Scientist: Our target is acyl carrier protein from Halodesulfovibrio, and the site is a mostly helical surface mixing hydrophobic and charged residues. The binder is a nanobody, numbered sequentially rather than by an antibody scheme.

Target: MFSFKKVQRVITEVLELEPEEVTSETYIMRDLPTESIDLMEYGVGLAKECGISVHDETVFIKSLRLHMAEAEDRGLDPVTYLMSKYPHLSAERLTEMISTVHEGPVLQVRDIVAYVDHAKRH

Starting nanobody: EVQLVESGGGLVQPGRSLTLSCAASGFILEDYVSGWYRQAPGKQRELVAAIYGNLAGTADSVKGRFTISRDNAKNSIYLQMNSLRPEDTALYYCARTNTFRLNDPDVWGQGTQVTVSS

A model of the two together, with the target as the first chain:
Amino acid sequence: MFSFKKVQRVITEVLELEPEEVTSETYIMRDLPTESIDLMEYGVGLAKECGISVHDETVFIKSLRLHMAEAEDRGLDPVTYLMSKYPHLSAERLTEMISTVHEGPVLQVRDIVAYVDHAKRH
Amino acid sequence: EVQLVESGGGLVQPGRSLTLSCAASGFILEDYVSGWYRQAPGKQRELVAAIYGNLAGTADSVKGRFTISRDNAKNSIYLQMNSLRPEDTALYYCARTNTFRLNDPDVWGQGTQVTVSS
């Protein structure tokens, strides 16, 4: 709950949007005009505002397709493999990402919130 | 006195490498977002790379060629520039910000010139 508001504030400050333009289901790349430099500002903003360590490869799932290919090459179950790379994401969410990645970038605000919540617990 | 001092610029041939250094004094550099910016003749100053905590990133124009790093013991940041091109010719500045916004640094260095030419 409070993590969503902090994530929302970071995104809206970087992109100069109103809070109502960013929901938990908003796609970071499909729905917002996010560029590569904006991701850096998101990462810094999350670290400073949420008091957490941010690893951009993980929070922004930058290597999702690479890890999917690794699982396929090694004959591993892709959802189980991805859970080892993205411990903040549920098996259900990862299954959805795999099934829809052909339609474009799959990262949503709720995935970043899950990262923040996970980082605070650990 | 809060200061940032850049060094390591010079004249190099295309395809070569340089390392830029930036030493901070009067503040603990690790506590701030720090970065490298550059300004080519006739162009606006642009972000090249930034670092904060574990996060480091580079502008798309230099991705894969430039790497930023920080040495907390020396209160310094560095820019490793590989595979240099004539388009990288610019005055390179070190800067910090007090916010997470990279477009609004509050302290700048004097700059160090990098010239990439045959």

Colleague: All structures and outcomes here are computed, and none is confirmed by experiment. Initially, the binder's CDR2 loop sets Tyr52 and Leu55 around target Val44, while CDR3 contributes Phe100, Arg101 and Leu102. Each nanobody variant is compared with the parent sequence, the best design so far.

Scientist: Does Ser34→Thr + Ala56→Thr + Asp104→Arg gain or lose affinity?

Colleague: Neither; predicted affinity is conserved, and the parent sequence stays. Positions 34 in CDR1 and 104 in CDR3 make no lasting contact, while CDR2 residue 56 only grazes target Met40 and Asp56, before and after.

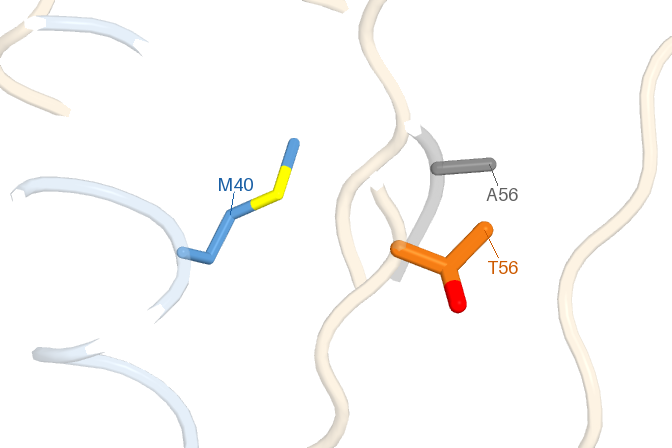
Ala56→Thr beside target Met40, with the old side chain gray, the new one orange and the target blue. In every panel, a dashed line is a polar contact in that particular model; the text goes by what most predictions agree on, which may be fewer bonds.

Scientist: What's the verdict on Leu55→Gln + Asn98→Trp + Phe100→His?

Colleague: Unfavorable: much weaker predicted binding, with no reliable placement. Leu55 normally covers target Met40, Gly43, Val44, Val54 and Asp56, and Phe100 covers target Val10, Glu13, Val14, Val44 and Gly45. Polar replacements probably suit these largely nonpolar patches poorly.

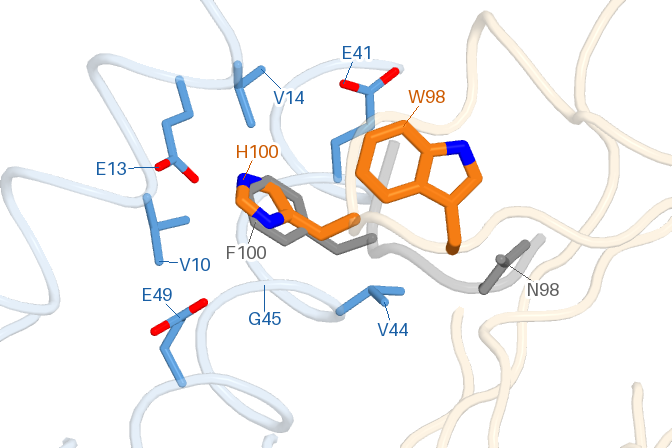
Phe100→His and Asn98→Trp, with target Val10, Val14 and Val44.

Scientist: Does Phe100→Ala + Arg101→Ser + Asn103→Phe improve on the parent sequence?

Colleague: No, predicted binding declines sharply, and the pose is uncertain. Alanine removes the aromatic ring, and serine cannot reproduce Arg101's salt bridge to target Glu41. Either loss could matter, as could the added bulk at peripheral position 103.

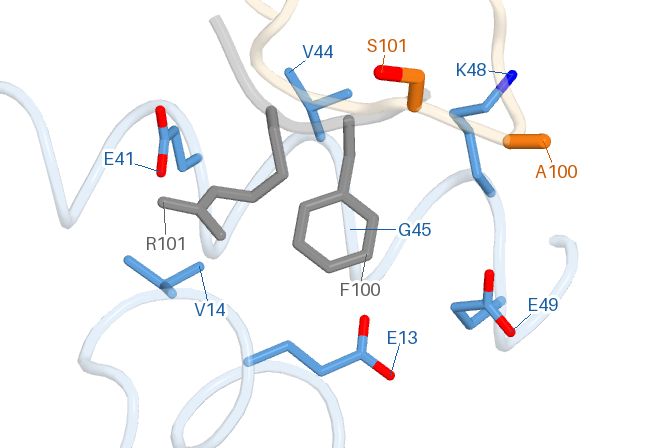
Phe100→Ala and Arg101→Ser laid onto the parent's pose, near target Glu13, Glu41 and Val44.

Scientist: Is affinity gained or lost with Val33→Tyr + Ile51→Leu + Tyr52→Ser?

Colleague: Much is predicted to be lost, and no dependable arrangement emerges. In the parent sequence, Val33 in CDR1 meets target Val44, and Tyr52 lies against target Val44 and Lys48. Enlarging one while shrinking the other may spoil that fit.

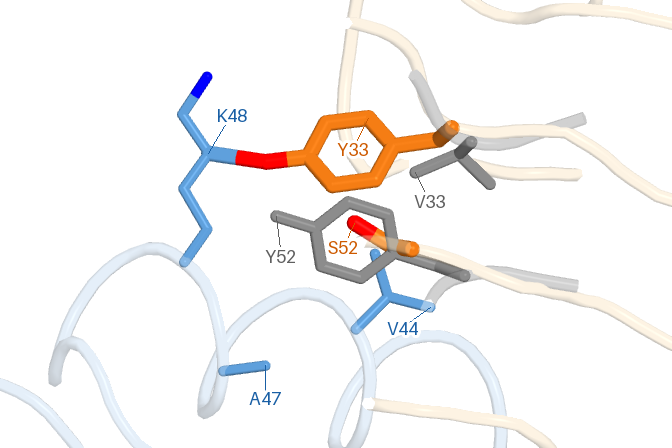
Val33→Tyr and Tyr52→Ser, with target Val44, Ala47 and Lys48.

Scientist: What's the binding verdict on Leu55→Tyr + Phe100→Leu + Leu102→Thr?

Colleague: Unfavorable: weaker modelled binding. Tyr55 gains a hydrogen bond to target Asp56 but leaves Met40, Leu100 misses target Val14 and Val44, and Thr102 gives up target Ile37. Arg101's salt bridge also switches from target Glu41 to Glu16. New polar contacts apparently fail to repay the lost hydrophobic packing.

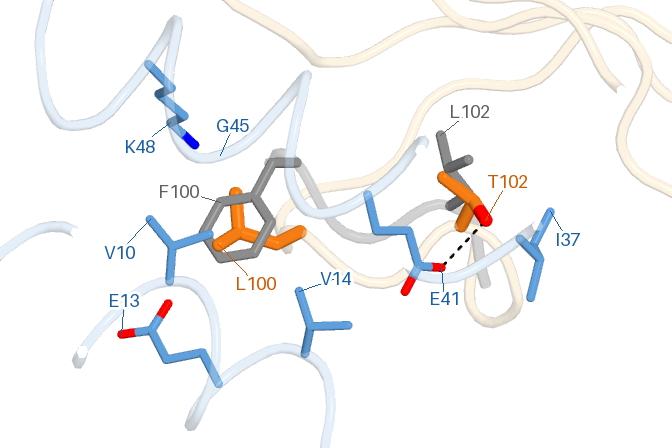
Phe100→Leu and Leu102→Thr, with target Val10, Val14, Ile37 and Glu41.

Scientist: Is binding improved by Gly57→Glu + Phe100→Tyr + Leu102→Tyr?

Colleague: No, it falls steeply in the prediction, which the contacts don't readily explain. Both tyrosines keep most of the packing, though Tyr100 trades target Val10 for a hydrogen bond to Glu13. Glu57 in CDR2 reaches target Ile37 and Met40, where burying a charge might be costly.

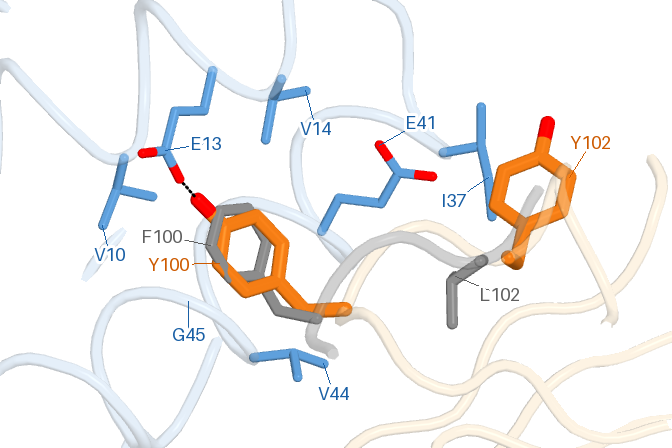
Phe100→Tyr and Leu102→Tyr, with target Val10, Glu13, Ile37 and Glu41.

Scientist: Does Gly57→Ile + Phe100→Arg gain or lose affinity?

Colleague: It loses predicted affinity. Ile57 adds packing against target Ile37 and Met40, but Arg100 abandons the valine-rich patch and merely brushes target Glu41. Arg101 also loses its hydrogen bond to the backbone of target Glu13. These CDR3 losses likely outweigh any benefit at 57.

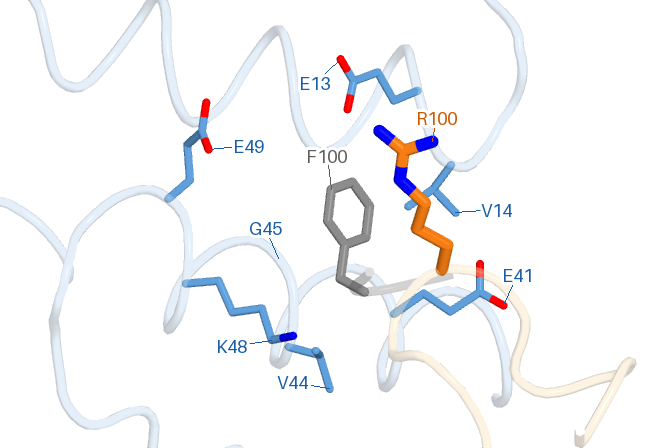
Phe100→Arg, with target Val14, Glu41 and Val44.

Scientist: How does Ile28→Thr + Ala56→Thr + Asn98→Lys fare?

Colleague: There's no real change in predicted binding, so it isn't kept. CDR1 residue 28 stays off the interface, 56 still skims target Met40 and Asp56, and 98 only skims target Lys48. Such marginal contact may be why a like charge is tolerated.

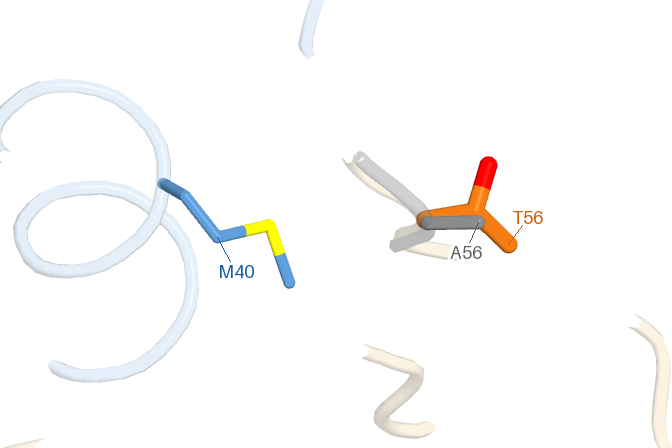
Ala56→Thr next to target Met40.

Scientist: Does Gly53's loop stay untouched in Phe100→Ser + Leu102→Trp + Asn103→Gln, and does binding improve?

Colleague: Only CDR3 changes, and predicted binding declines greatly, leaving the pose unresolved. Serine is probably too small and polar to replace Phe100, and tryptophan may fit poorly where Leu102 rests on target Ile37 and Glu41.

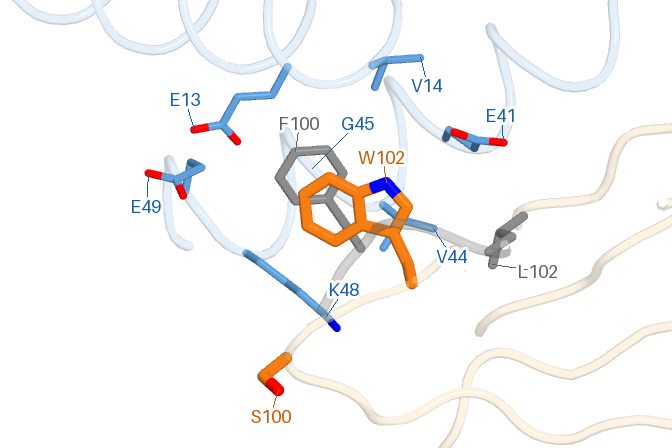
Leu102→Trp and Phe100→Ser, with target Val14, Glu41 and Val44.

Scientist: Which way does affinity move with Gly53→Glu + Ala56→Thr + Asn98→Asp?

Colleague: Predicted affinity rises, and this becomes the parent sequence. The contacts don't explain it: Glu53 has no stable partner, and 56 and 98 remain marginal. Asp98 might complement target Lys48, but the variant with lysine there showed no penalty, so that inference is weak.

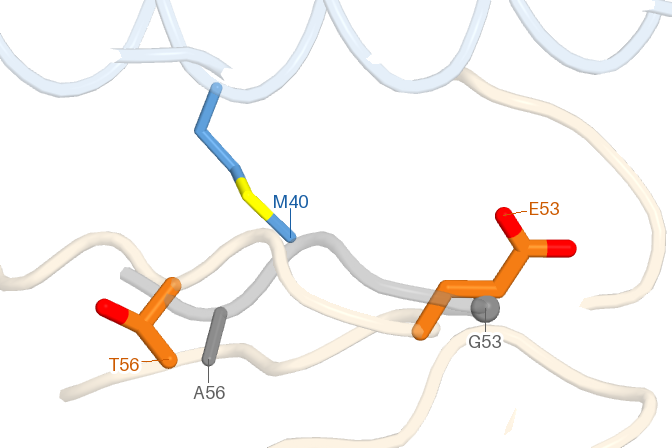
Ala56→Thr and Gly53→Glu, with target Met40.

Scientist: What's the verdict on Phe100→Tyr + Leu102→His?

Colleague: Unfavorable: far weaker computed binding. Tyr100 keeps the ring's contacts, while His102 adds a hydrogen bond to target Glu41 but loses Ile37. Arg101 loses target Val14 and its Glu41 salt bridge, and Leu55 leaves target Met40. Added polarity in CDR3 may unsettle the wider interface.

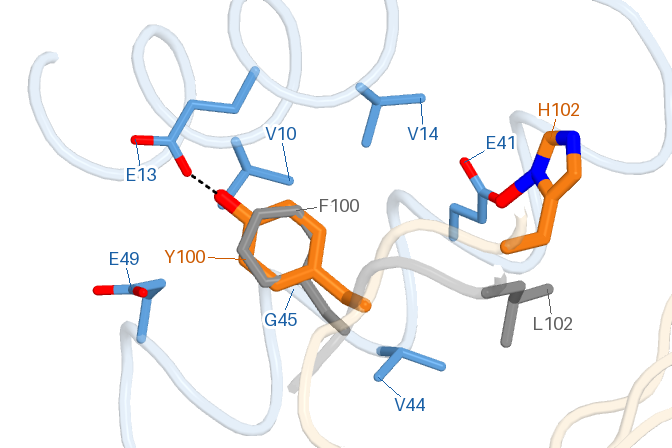
Phe100→Tyr and Leu102→His, with target Glu13, Val14 and Glu41.

Scientist: Does Tyr52→Met + Leu55→Val + Thr99→Val bind better than the parent sequence?

Colleague: No, it is predicted to bind far worse, without a trustworthy pose. Methionine removes the flat ring lying against target Val44 and Lys48, and valine has less reach than Leu55. Together they plausibly thin the packing of CDR2.

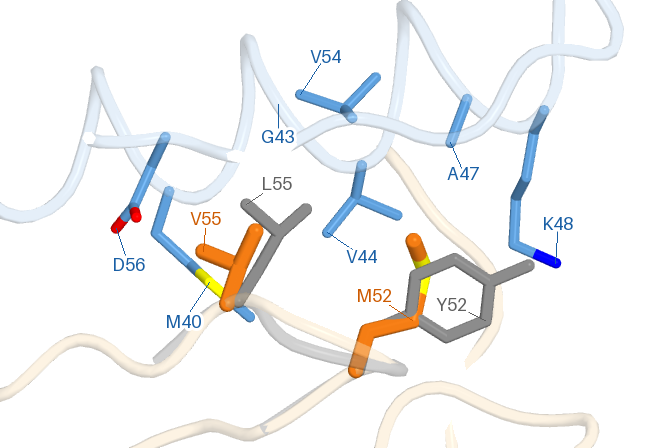
Leu55→Val and Tyr52→Met laid onto the parent's pose, near target Met40, Val44 and Lys48.

Scientist: Does Thr58→Tyr + Thr99→Gly gain or lose affinity?

Colleague: It gains predicted affinity, and both mutations carry forward. Tyr58 in CDR2 lightly touches target Ser36 as well as Ile37, Gly99 grazes target Val44 as well as Lys48, and Arg101 now rests against target Glu13. Glycine's flexibility may help CDR3 settle, though neither mutation is tested alone.

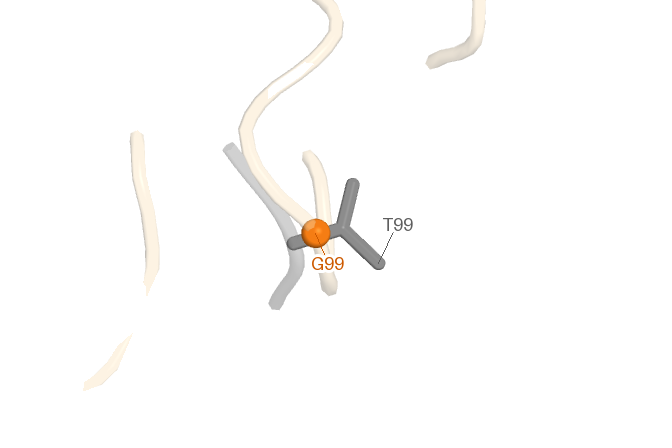
Thr99→Gly, with no target residue close enough to be drawn.

Scientist: What's the binding verdict on Tyr58→Lys + Leu102→Trp?

Colleague: Unfavorable: much weaker binding is expected. Lys58 stays peripheral, and Trp102 retains target Ile37 and Glu41, even adding a hydrogen bond. However, Leu55 loses target Met40, which binder Ala50 picks up, and Arg101 loses its packing against target Glu13. The bulky indole may shift both loops.

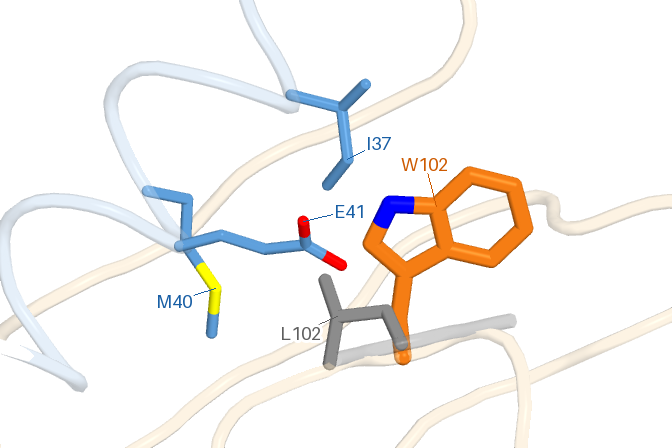
Leu102→Trp, with target Ile37, Met40 and Glu41.

Scientist: Is binding improved with Ile28→Leu + Gly57→Phe + Thr97→Val?

Colleague: Yes, predicted binding improves, making this the parent sequence. Where glycine hardly reached the target, Phe57 lies against its Ser36, Ile37 and Met40. Phe100 adds target Glu41, and Leu102 adds target Met40. Residues 28 and 97 have no steady contact, so the new ring offers a plausible explanation, although its effect isn't isolated.

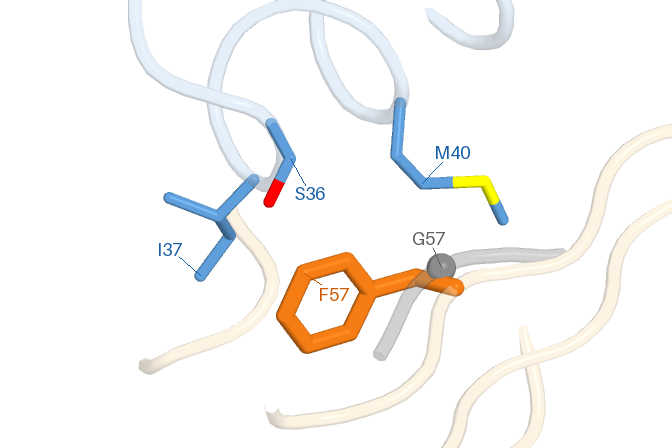
Gly57→Phe, with target Ser36, Ile37 and Met40.

Scientist: Is affinity gained or lost with Tyr52→Lys + Asn54→Asp + Leu102→Arg?

Colleague: A large loss is predicted, and the binder's position becomes unclear. Lys52 would face a like charge in target Lys48, Asp54 alters a hydrogen-bond partner of target His55, and Arg102 would bring charge to target Ile37 and Met40. Any of these could contribute.

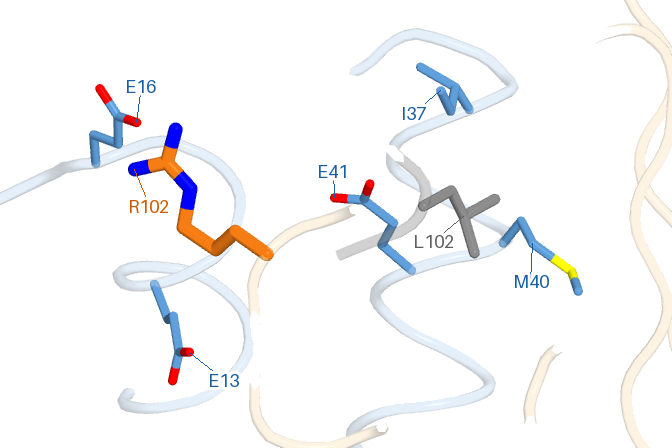
Leu102→Arg laid onto the parent's pose, near target Ile37, Met40 and Glu41.

Scientist: What's the verdict on Phe57→Gly + Asp98→Ser?

Colleague: Unfavorable: weaker predicted binding. Removing the ring leaves only glancing contact with target Ile37 and Met40, and Leu102 loses Met40 too. That supports a packing role for Phe57, though Ser98, which just brushes target Lys48, may share responsibility.

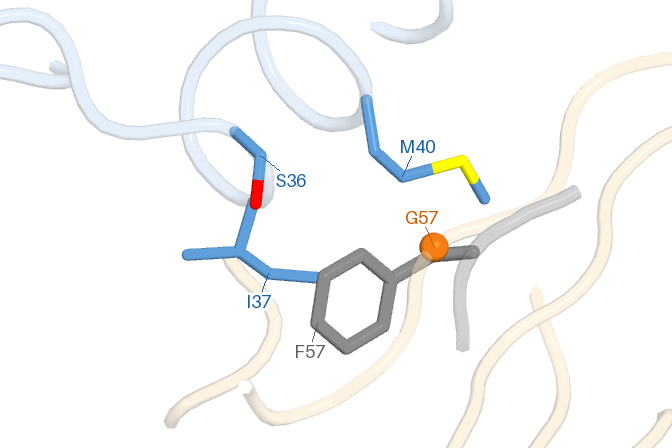
Phe57→Gly, with target Ser36, Ile37 and Met40.

Scientist: Does Ala50→Leu + Gly99→Tyr + Arg101→Trp improve binding?

Colleague: No, modelled binding drops sharply, with no settled pose. In the parent sequence, Gly99's backbone hydrogen-bonds to target Lys48, and Arg101 bridges target Glu16 and Glu41. Tryptophan cannot supply that charge, and larger residues at 50 and 99 may crowd the interface.

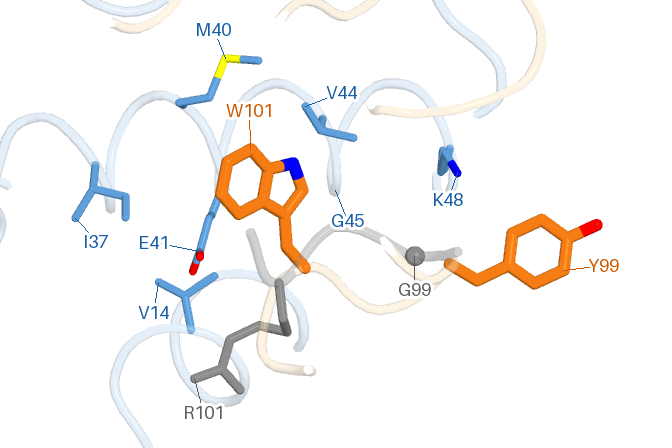
Arg101→Trp and Gly99→Tyr laid onto the parent's pose, near target Val14, Glu41 and Lys48.

Scientist: Which design is best overall?

Colleague: The one carrying Ile28→Leu + Gly53→Glu + Ala56→Thr + Gly57→Phe + Thr58→Tyr + Thr97→Val + Asn98→Asp + Thr99→Gly. It is predicted to bind far better than the start, with a confidently modelled interface.

Final nanobody: EVQLVESGGGLVQPGRSLTLSCAASGFLLEDYVSGWYRQAPGKQRELVAAIYENLTFYADSVKGRFTISRDNAKNSIYLQMNSLRPEDTALYYCARVDGFRLNDPDVWGQGTQVTVSS

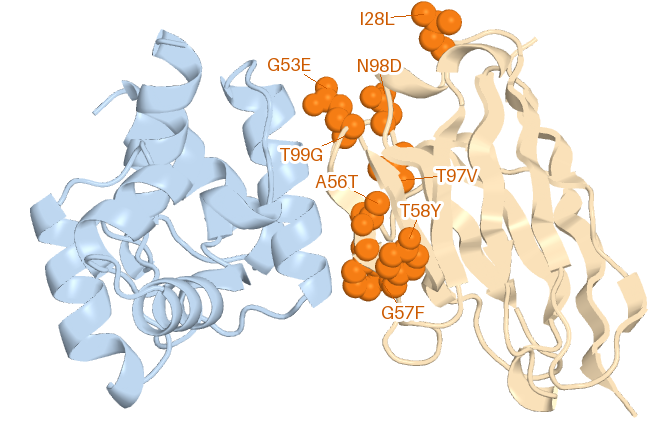
The whole final complex, target pale blue and binder pale orange, with side chains that differ from the start as orange spheres.

Scientist: What does this target want from a binder?

Colleague: The predictions favor preserving a hydrophobic core and building at its edges. In CDR3, that means phenylalanine at 100 on the target's valine patch, positively charged arginine at 101 for target Glu16 and Glu41, and medium-sized leucine at 102 against target Ile37 and Met40, with glycine accepted at 99.

Around target Val44, they favor the binder's compact Val33, aromatic Tyr52 and aliphatic Leu55. Polar Asn54 pairs with target His55, and a phenylalanine at 57 extends the packing over target Ser36, Ile37 and Met40.

Because the mutations come in groups, individual preferences remain inferences. Still, the predictions argue against shrinking the core side chains, adding polarity at 55, 100 or 102, placing large rings at 102, or removing the charge at 101, even when a new hydrogen bond comes in exchange.